Fitting a minibinder to dCTP deaminase

A tryptophan, with its broad, flat indole ring, stood out on this part of dCTP deaminase, a surface made of strands, loops and a short stretch of helix. The binder designed against it was a helical miniprotein of 65 residues. Every structure and binding effect described here was predicted by computer, not measured.

The target sequence: MLADSEILEYVRSGQLIVEGFKEENLTPNGYDLTIAELMIPALGMRVNSGSSKIPPLTWFLTGTEEVVDLPRHITGQLWIRTSWARKGILSSFGKVDAGFRGNLTLSAFNASSREIEVSVGDRFAQIAFIRVSREPEKSYQERSGNYQDERGITLEPRKKSL

The starting binder: GEVSLEEFIELVGKRWGENIPEQQAEQISRIMYEHLEEKGETSRESVLKFLEKLDEPFKFMFNQQ

Computed backbone of the complex, before any changes:
């Protein structure tokens, strides 16, 4: 698992986080990702500014401001930040394959009985960067590639959404 | 009978324990149980209906990885 100084070295060399990087978002062994976009499919709602109230018992998607570009020897691991989990937000544990490039789309669920306010600009999830024991034989682009160069929230292979 | 918080935690764990991170499972269960308690819906029938309503959203969320 990379330390903050290691993450910073990669970023300064044009790797790991290539857009949207803010040094203040570094943690000792990770990086706090920033919400740039929210989508609530059940409401047909998609926004890239301001705040939204996530209804009780409702799943939603967040898209990151940051664009990652993982080298073939680094994978990512995603964790919802504790403050959100304590409010009753459940997130599935996610892996980011080595060689992936794009924004990250993070699915979550409001398991509480109350509306939870989520804002563009919030730090929602943390990514940790982990060296792989061996480079994968085929990269993310070569095996699936559906979200390679992804920009914004998407359920289809696109670079940008509105 | 009424379902206690401990029983509810066990029910959630049996139903989705492989998909919910262990550290989150108890916390999320407590939050959902508080919701049921506030509504007076802690009978076995009410709890099972509540869990059934969550099967589809959770299946969708767990398959988004």
């Amino acid at each position: 698992m990379l330390a903050d100084s290691e993450i910073l070295e990669y970023v300064r060399s044009g790797q790991l986080i290539v857009e949207g990087f803010k040094e203040e978002n570094l943690t000792p062994n990770g990086y706090d990702l920033t919400i740039a976009e929210l989508m609530i499919p059940a409401l047909g709602m998609r926004v890239n500014s301001g705040s939204s109230k996530i209804p009780p018992l409702t799943w939603f998607l967040t898209g990151t401001e940051e664009v990652v570009d993982l080298p073939r020897h680094i994978t990512g691991q995603l964790w919802i930040r504790t403050s959100w989990a304590r409010k009753g937000i459940l997130s599935s544990f996610g892996k980011v394959d080595a060689g992936f490039r794009g924004n990250l789309t993070l699915s979550a669920f409001n398991a509480s009985s109350r509306e939870i306010e989520v804002s563009v600009g919030d730090r929602f999830a943390q990514i940790a960067f982990i060296r792989v024991s061996r480079e994968p034989e085929k990269s993310y682009q070569e095996r699936s590639g559906n979200y390679q160069d992804e920009r914004g929230i998407t359920l289809e292979p696109r670079k940008k959404s509105l | 009978g009424e379902v206690s918080l401990e029983e509810f935690i066990e029910l959630v764990g049996k139903r989705w324990g492989e998909n919910i991170p262990e550290q989150q499972a108890e916390q999320i269960s407590r939050i959902m149980y508080e919701h049921l308690e506030e509504k007076g819906e802690t009978s076995r029938e009410s709890v099972l209906k509540f869990l059934e309503k969550l099967d589809e959203p959770f299946k969708f969320m767990f398959n988004q990885q």

The model could not place this starting binder on the target with confidence. Each mutant was made from the best design so far and judged against it.

F50G, in the binder's third helix, underperformed in silico. Glycine removed an aromatic side chain and tends to loosen helices, but with neither version reliably docked, contacts could not explain the result.

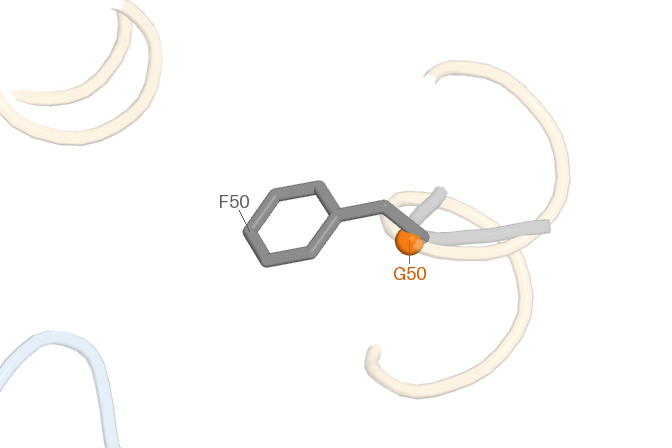
F50G, with no target residue near enough to draw; close-ups show old side chains in gray, new ones in orange and target residues in blue. These views use one predicted model apiece and draw its polar contacts as dashes; the text counts only contacts that most of the models share.

F50V with Q65F came out behind in the prediction. The pair shrank the side chain at position 50 and put a ring on the binder's last residue. The binding mode stayed uncertain, and neither substitution could be singled out.

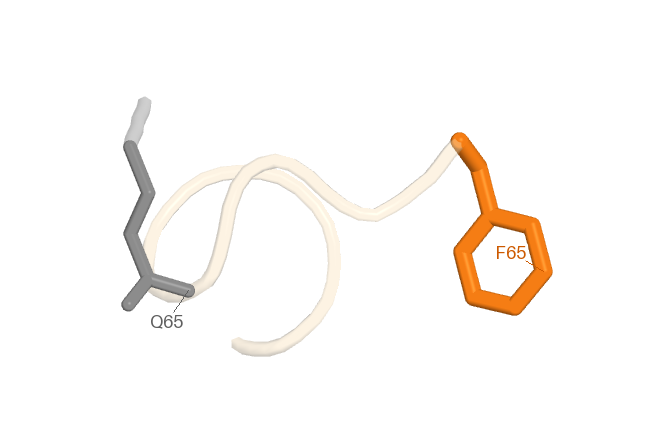
Q65F, with the old binder overlaid on the new pose and no target residue near enough to draw.

F60L with M61L, both in the third helix, was predicted to be advantageous. The binder now had a defined place on the target. Its Leu60 rested on the target's Trp59, while its Leu61 lay against Trp59, Leu90, Ser92, Ser107, Ala108 and Phe109 and made a backbone hydrogen bond with Ser92. Compact, greasy side chains plausibly suited this largely nonpolar patch, though the credit belonged to the pair. Both leucines were carried forward.

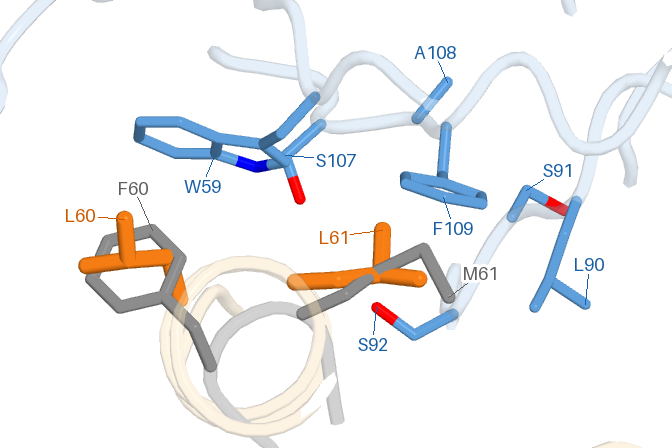
F60L and M61L with the target's Trp59, Leu90, Ser92, Ser107 and Phe109.

With F58I, predicted affinity decreased. The binder's Phe58 had touched the target's Leu90 and Phe109, and with isoleucine the placement became unreliable. Isoleucine is also hydrophobic, so the ring's reach or flat shape probably mattered.

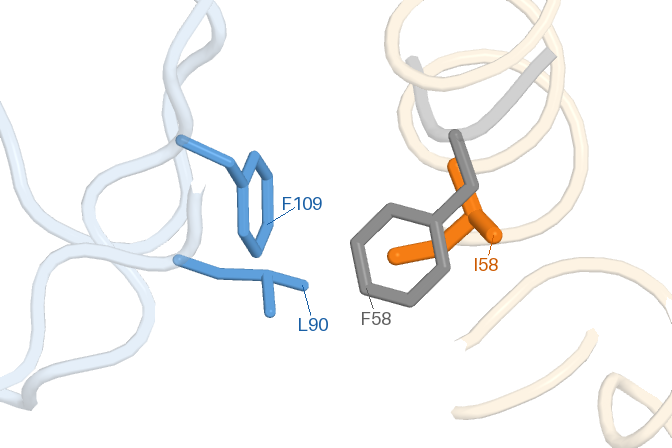
F58I beside the target's Leu90 and Phe109.

F50Y was less likely to bind, by the model. The binder's Phe50 had leaned on the target's Leu57, and adding a hydroxyl left the docking in doubt. Together with the smaller replacements, this suggested a preference for a large, wholly nonpolar side chain.

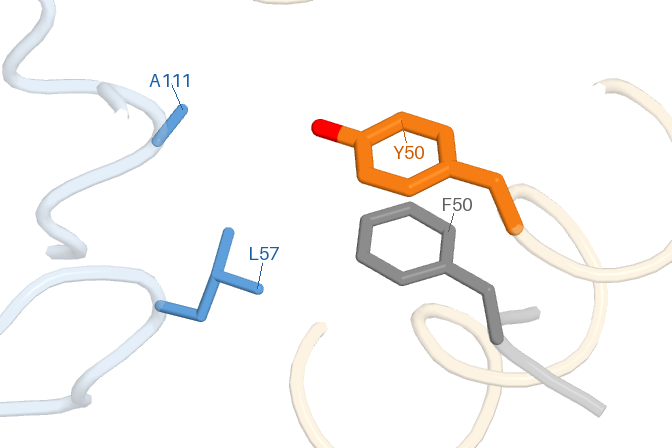
F50Y near the target's Leu57 and Ala111.

L61G was predicted to be severely damaging. The binder's Leu61 had filled the space among the target's Trp59, Leu90 and Phe109, and without it no dependable complex emerged. Glycine presumably left that space empty.

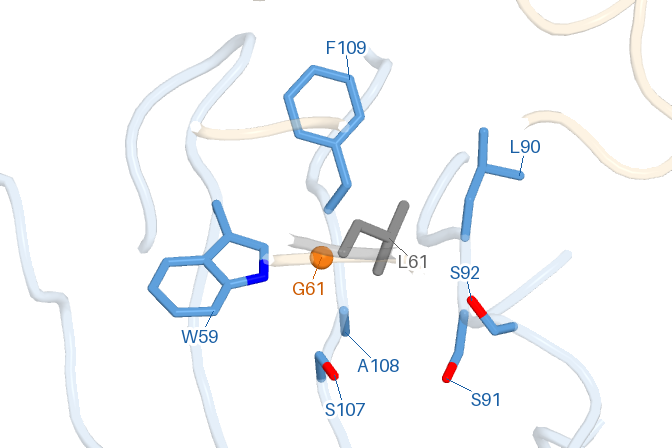
L61G among the target's Trp59, Leu90, Ser92, Ala108 and Phe109.

Q64H, in the binder's tail, was predicted to be tolerated, with little net change. Histidine kept glutamine's contact with the target's Ser107 and added Trp59. Elsewhere the binder's His35 lost the target's Leu57, its Leu61 stopped pressing on Ser92, and its Glu38 lost a hydrogen bond to Ser113. Gains and losses may have cancelled, and Gln64 stayed.

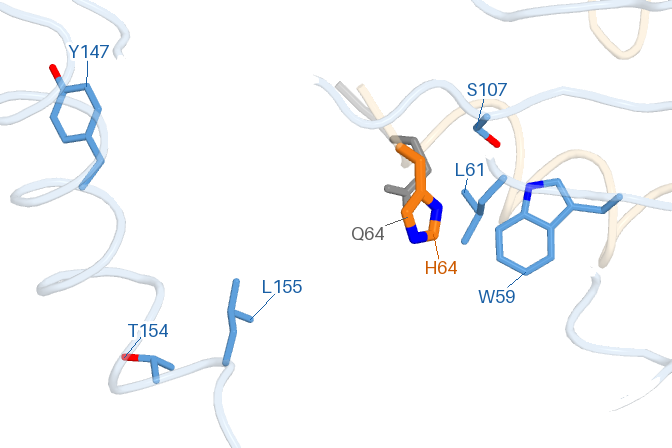
Q64H with the target's Trp59, Leu61 and Ser107.

L60S fell far behind in the prediction. The binder's Leu60 had covered part of the target's Trp59, and the serine version had no trustworthy placement. A small polar group was probably a poor partner for the indole.

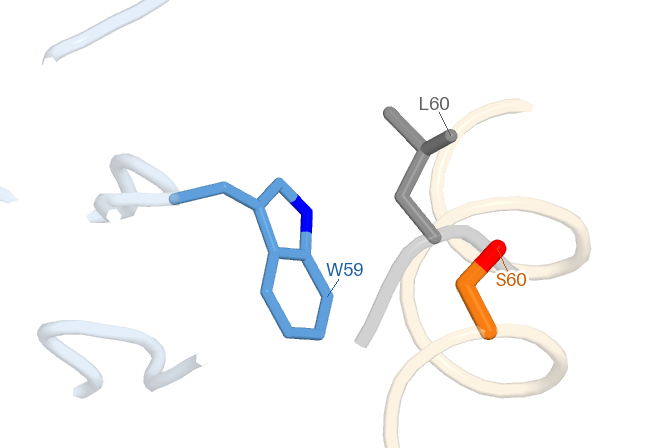
L60S next to the target's Trp59.

I28F with L61E underperformed heavily in silico, and the model could no longer settle on a complex. The binder's Ile28, in the second helix, had sat against the target's Gly88, Leu90 and Ala111. A ring might have crowded that spot, and glutamate brought a charge to the nonpolar site of the binder's Leu61. Either could have been responsible.

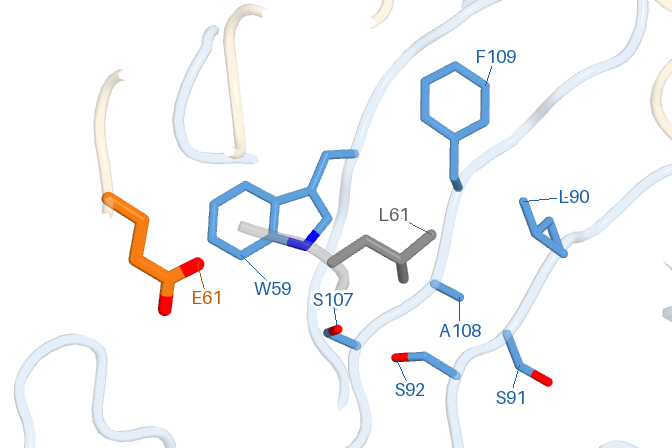
L61E overlaid on the earlier pose, with the target's Trp59, Leu90 and Phe109.

P57Y sharply decreased predicted affinity. The binder's Pro57, in the third helix, had nestled against the target's Phe109, and the mutant's position was uncertain. Tyrosine may have been too bulky, or the backbone may have needed proline's rigidity.

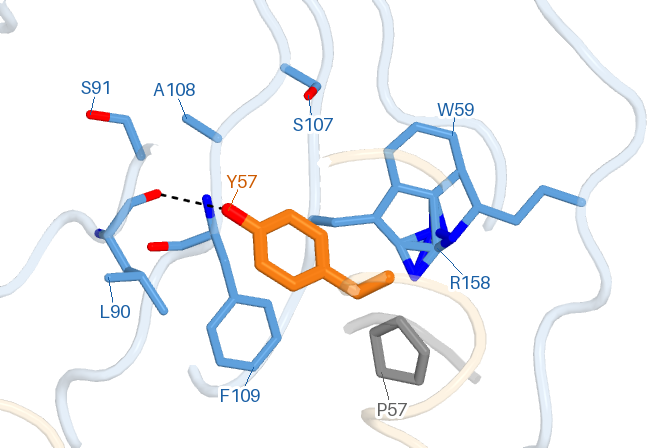
P57Y with the target's Trp59, Leu90, Phe109 and Arg158.

Q24M with F58Y was much less likely to bind, by the model, and lacked a convincing docked structure. The binder's Gln24 and Phe58 had both touched the target's Leu90, with Phe58 also meeting Phe109. Burying a new hydroxyl there could have been costly, but the effect could not be separated from the methionine's.

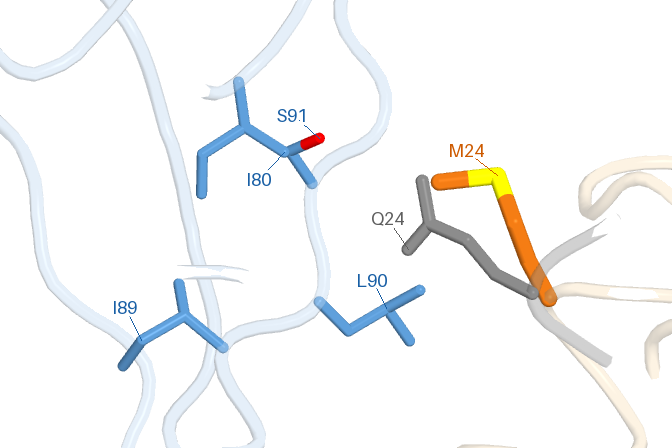
Q24M overlaid on the earlier pose, with the target's Ile80, Ile89, Leu90 and Ser91.

H35N, in the second helix, came out ahead in the prediction. Histidine had touched the target's Leu57 and Ser113. Asparagine gave up Leu57 but stayed against Ser113 and hydrogen-bonded to it, while the binder's Glu38 lost its own bond to that serine. A short amide seemed to suit this polar loop, and Asn35 joined the best design so far.

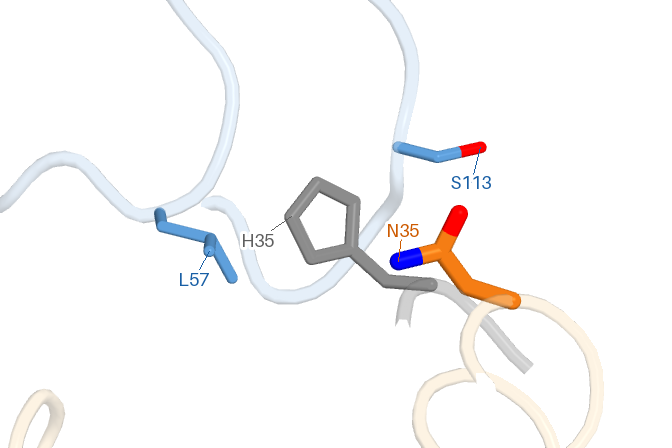
H35N beside the target's Leu57 and Ser113.

M32L increased predicted affinity. Leucine touched the target's Ala111 just as methionine had, so the contact changes lay elsewhere. The binder's Ile31 reached Ala111, and its Asn35 gained Leu57 and a hydrogen bond to the Ala111 backbone. Meanwhile its Ile20 and Gln24 eased off the target's Leu90, and its Ile28 left Gly88. The less flexible leucine may have reseated the second helix, and it was kept.

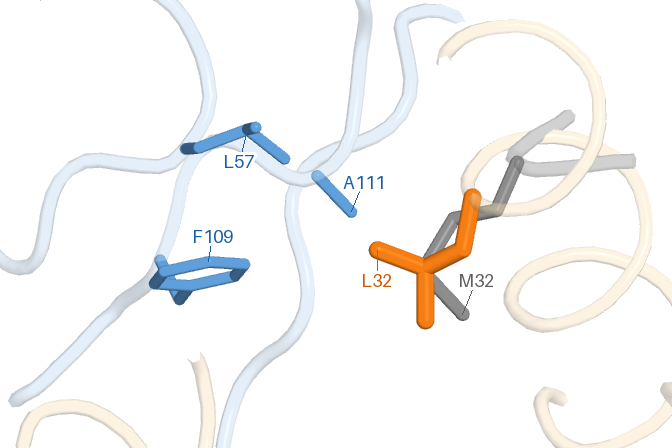
M32L with the target's Leu57, Phe109 and Ala111.

F62V was predicted to be highly damaging. The binder's Phe62, late in the third helix, had lain against the target's Ser92, and with valine the docking became doubtful. That contact hardly explained so large a loss; the ring may also have supported the binder's fold.

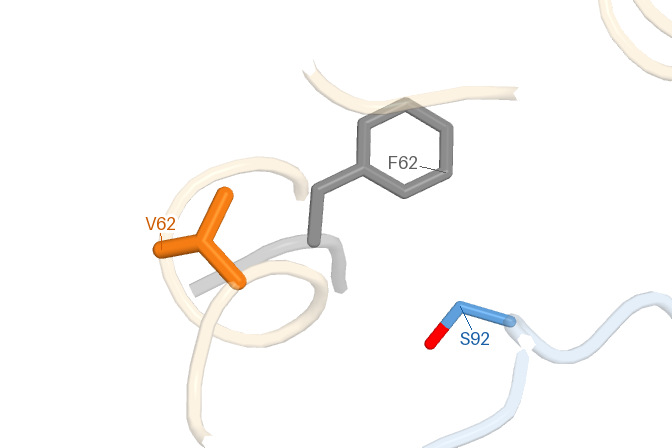
F62V next to the target's Ser92.

L61K underperformed by a wide margin in silico, with no reliable pose remaining. Lysine brought a positive charge to where the binder's leucine had met the target's Trp59, Leu90 and Phe109. Like the glycine and glutamate mutants, it suggested that this site needed nonpolar bulk.

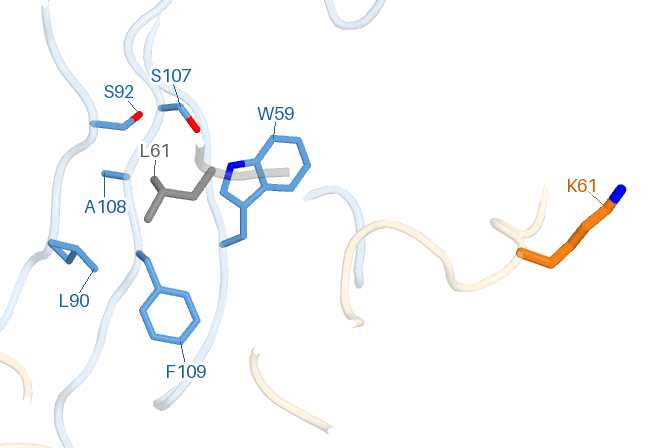
L61K overlaid on the earlier pose, with the target's Trp59, Leu90 and Phe109.

Q24V came out well behind in the prediction. The binder's Gln24 had only grazed the target's Ile80, Ile89, Leu90 and Ser91. Valine met Phe93 instead, while the binder's Ile31 lost the target's Ser112 and its Leu32 lost Ala111. The second helix appeared to have shifted, at a cost the new contact did not repay.

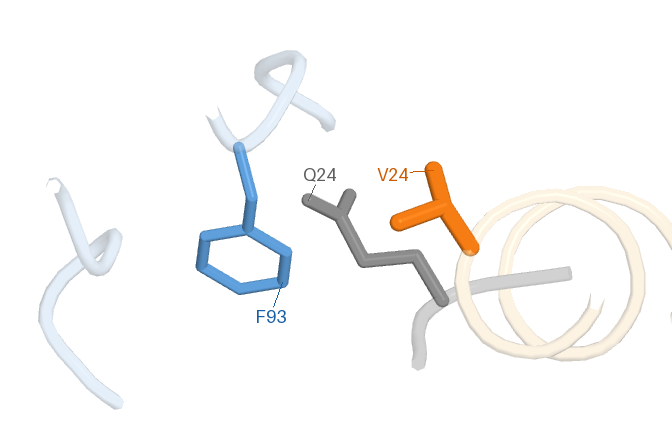
Q24V and the target's Phe93, with the old binder overlaid on the new pose.

I31F strongly outperformed the best design so far in silico. Phenylalanine kept isoleucine's contacts with the target's Gly88, Ala111 and Ser112 and extended to Arg86 and Lys87. The binder's Ile20 regained the target's Leu90, its Ile28 regained Gly88, and its Asn35 added a hydrogen bond to the Ser112 backbone. The ring probably used the room left by the target's glycine to reach the neighboring helix. Phe31 was retained.

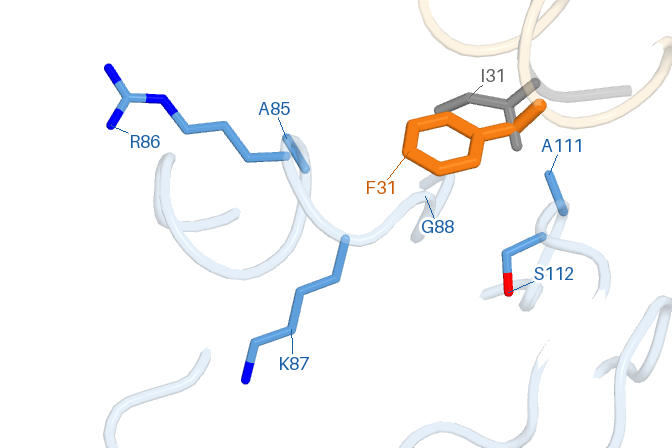
I31F among the target's Arg86, Lys87, Gly88, Ala111 and Ser112.

A25V with Q64H left predicted affinity about the same. Neither alanine nor valine at binder position 25 made lasting contact with the target. His64 kept the target's Trp59 and Ser107 and added the target's Leu61, while the binder's Ile28 lost Gly88. Extra contact at the tail again brought no clear benefit, and neither substitution was adopted.

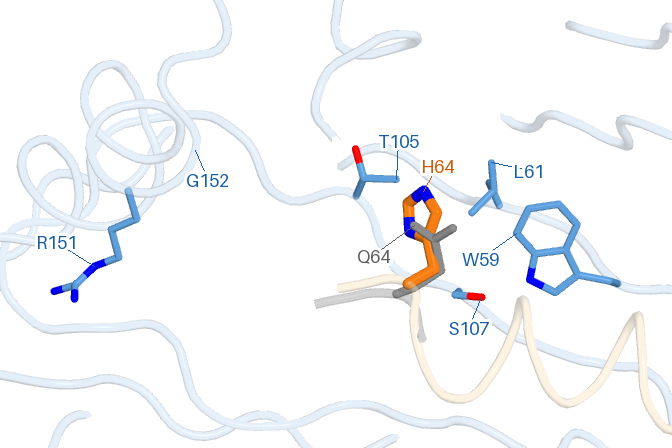
Q64H with the target's Trp59, Leu61, Thr105 and Ser107.

The best design overall carried I31F, M32L, H35N, F60L and M61L. It was far more likely to bind than the starting design, by the model, and its interface was predicted with confidence.

Its sequence: GEVSLEEFIELVGKRWGENIPEQQAEQISRFLYENLEEKGETSRESVLKFLEKLDEPFKLLFNQQ

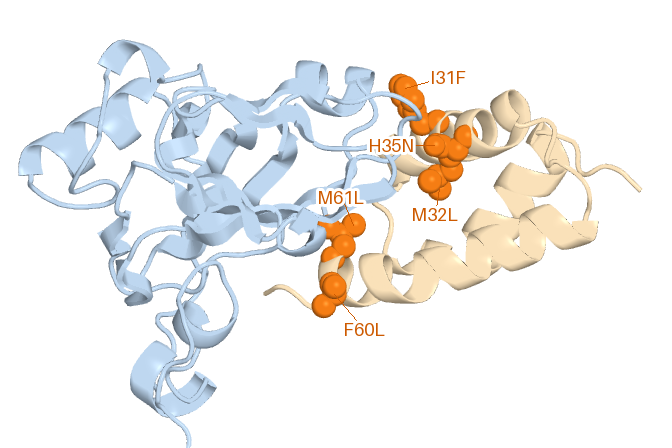
The final complex, with the target in pale blue, the binder in pale orange and side chains that differ from the start as orange spheres.

The predictions favored a close nonpolar fit between the binder's third helix and the target's Trp59, Leu90 and Phe109. That meant leucines at binder positions 60 and 61, flanked by Pro57, Phe58 and Phe62, with Phe50 on the target's Leu57.

On the binder's second helix, they favored Ile28 and Leu32 against the target's Ala111, an aromatic ring at 31 reaching Arg86 and Lys87, and a short amide at 35 hydrogen-bonding to the backbone of Ala111 and Ser112. In the final model, the binder's Glu38 also bonded to the target's Ser113 and formed a salt bridge with Arg114, though it was never varied.

The modelled choices to avoid were glycine or charge at binder position 61, serine at 60, tyrosine at 50 or 57, valine at 24, and smaller replacements for the phenylalanines at 50, 58 and 62. Position 64 accepted either glutamine or histidine.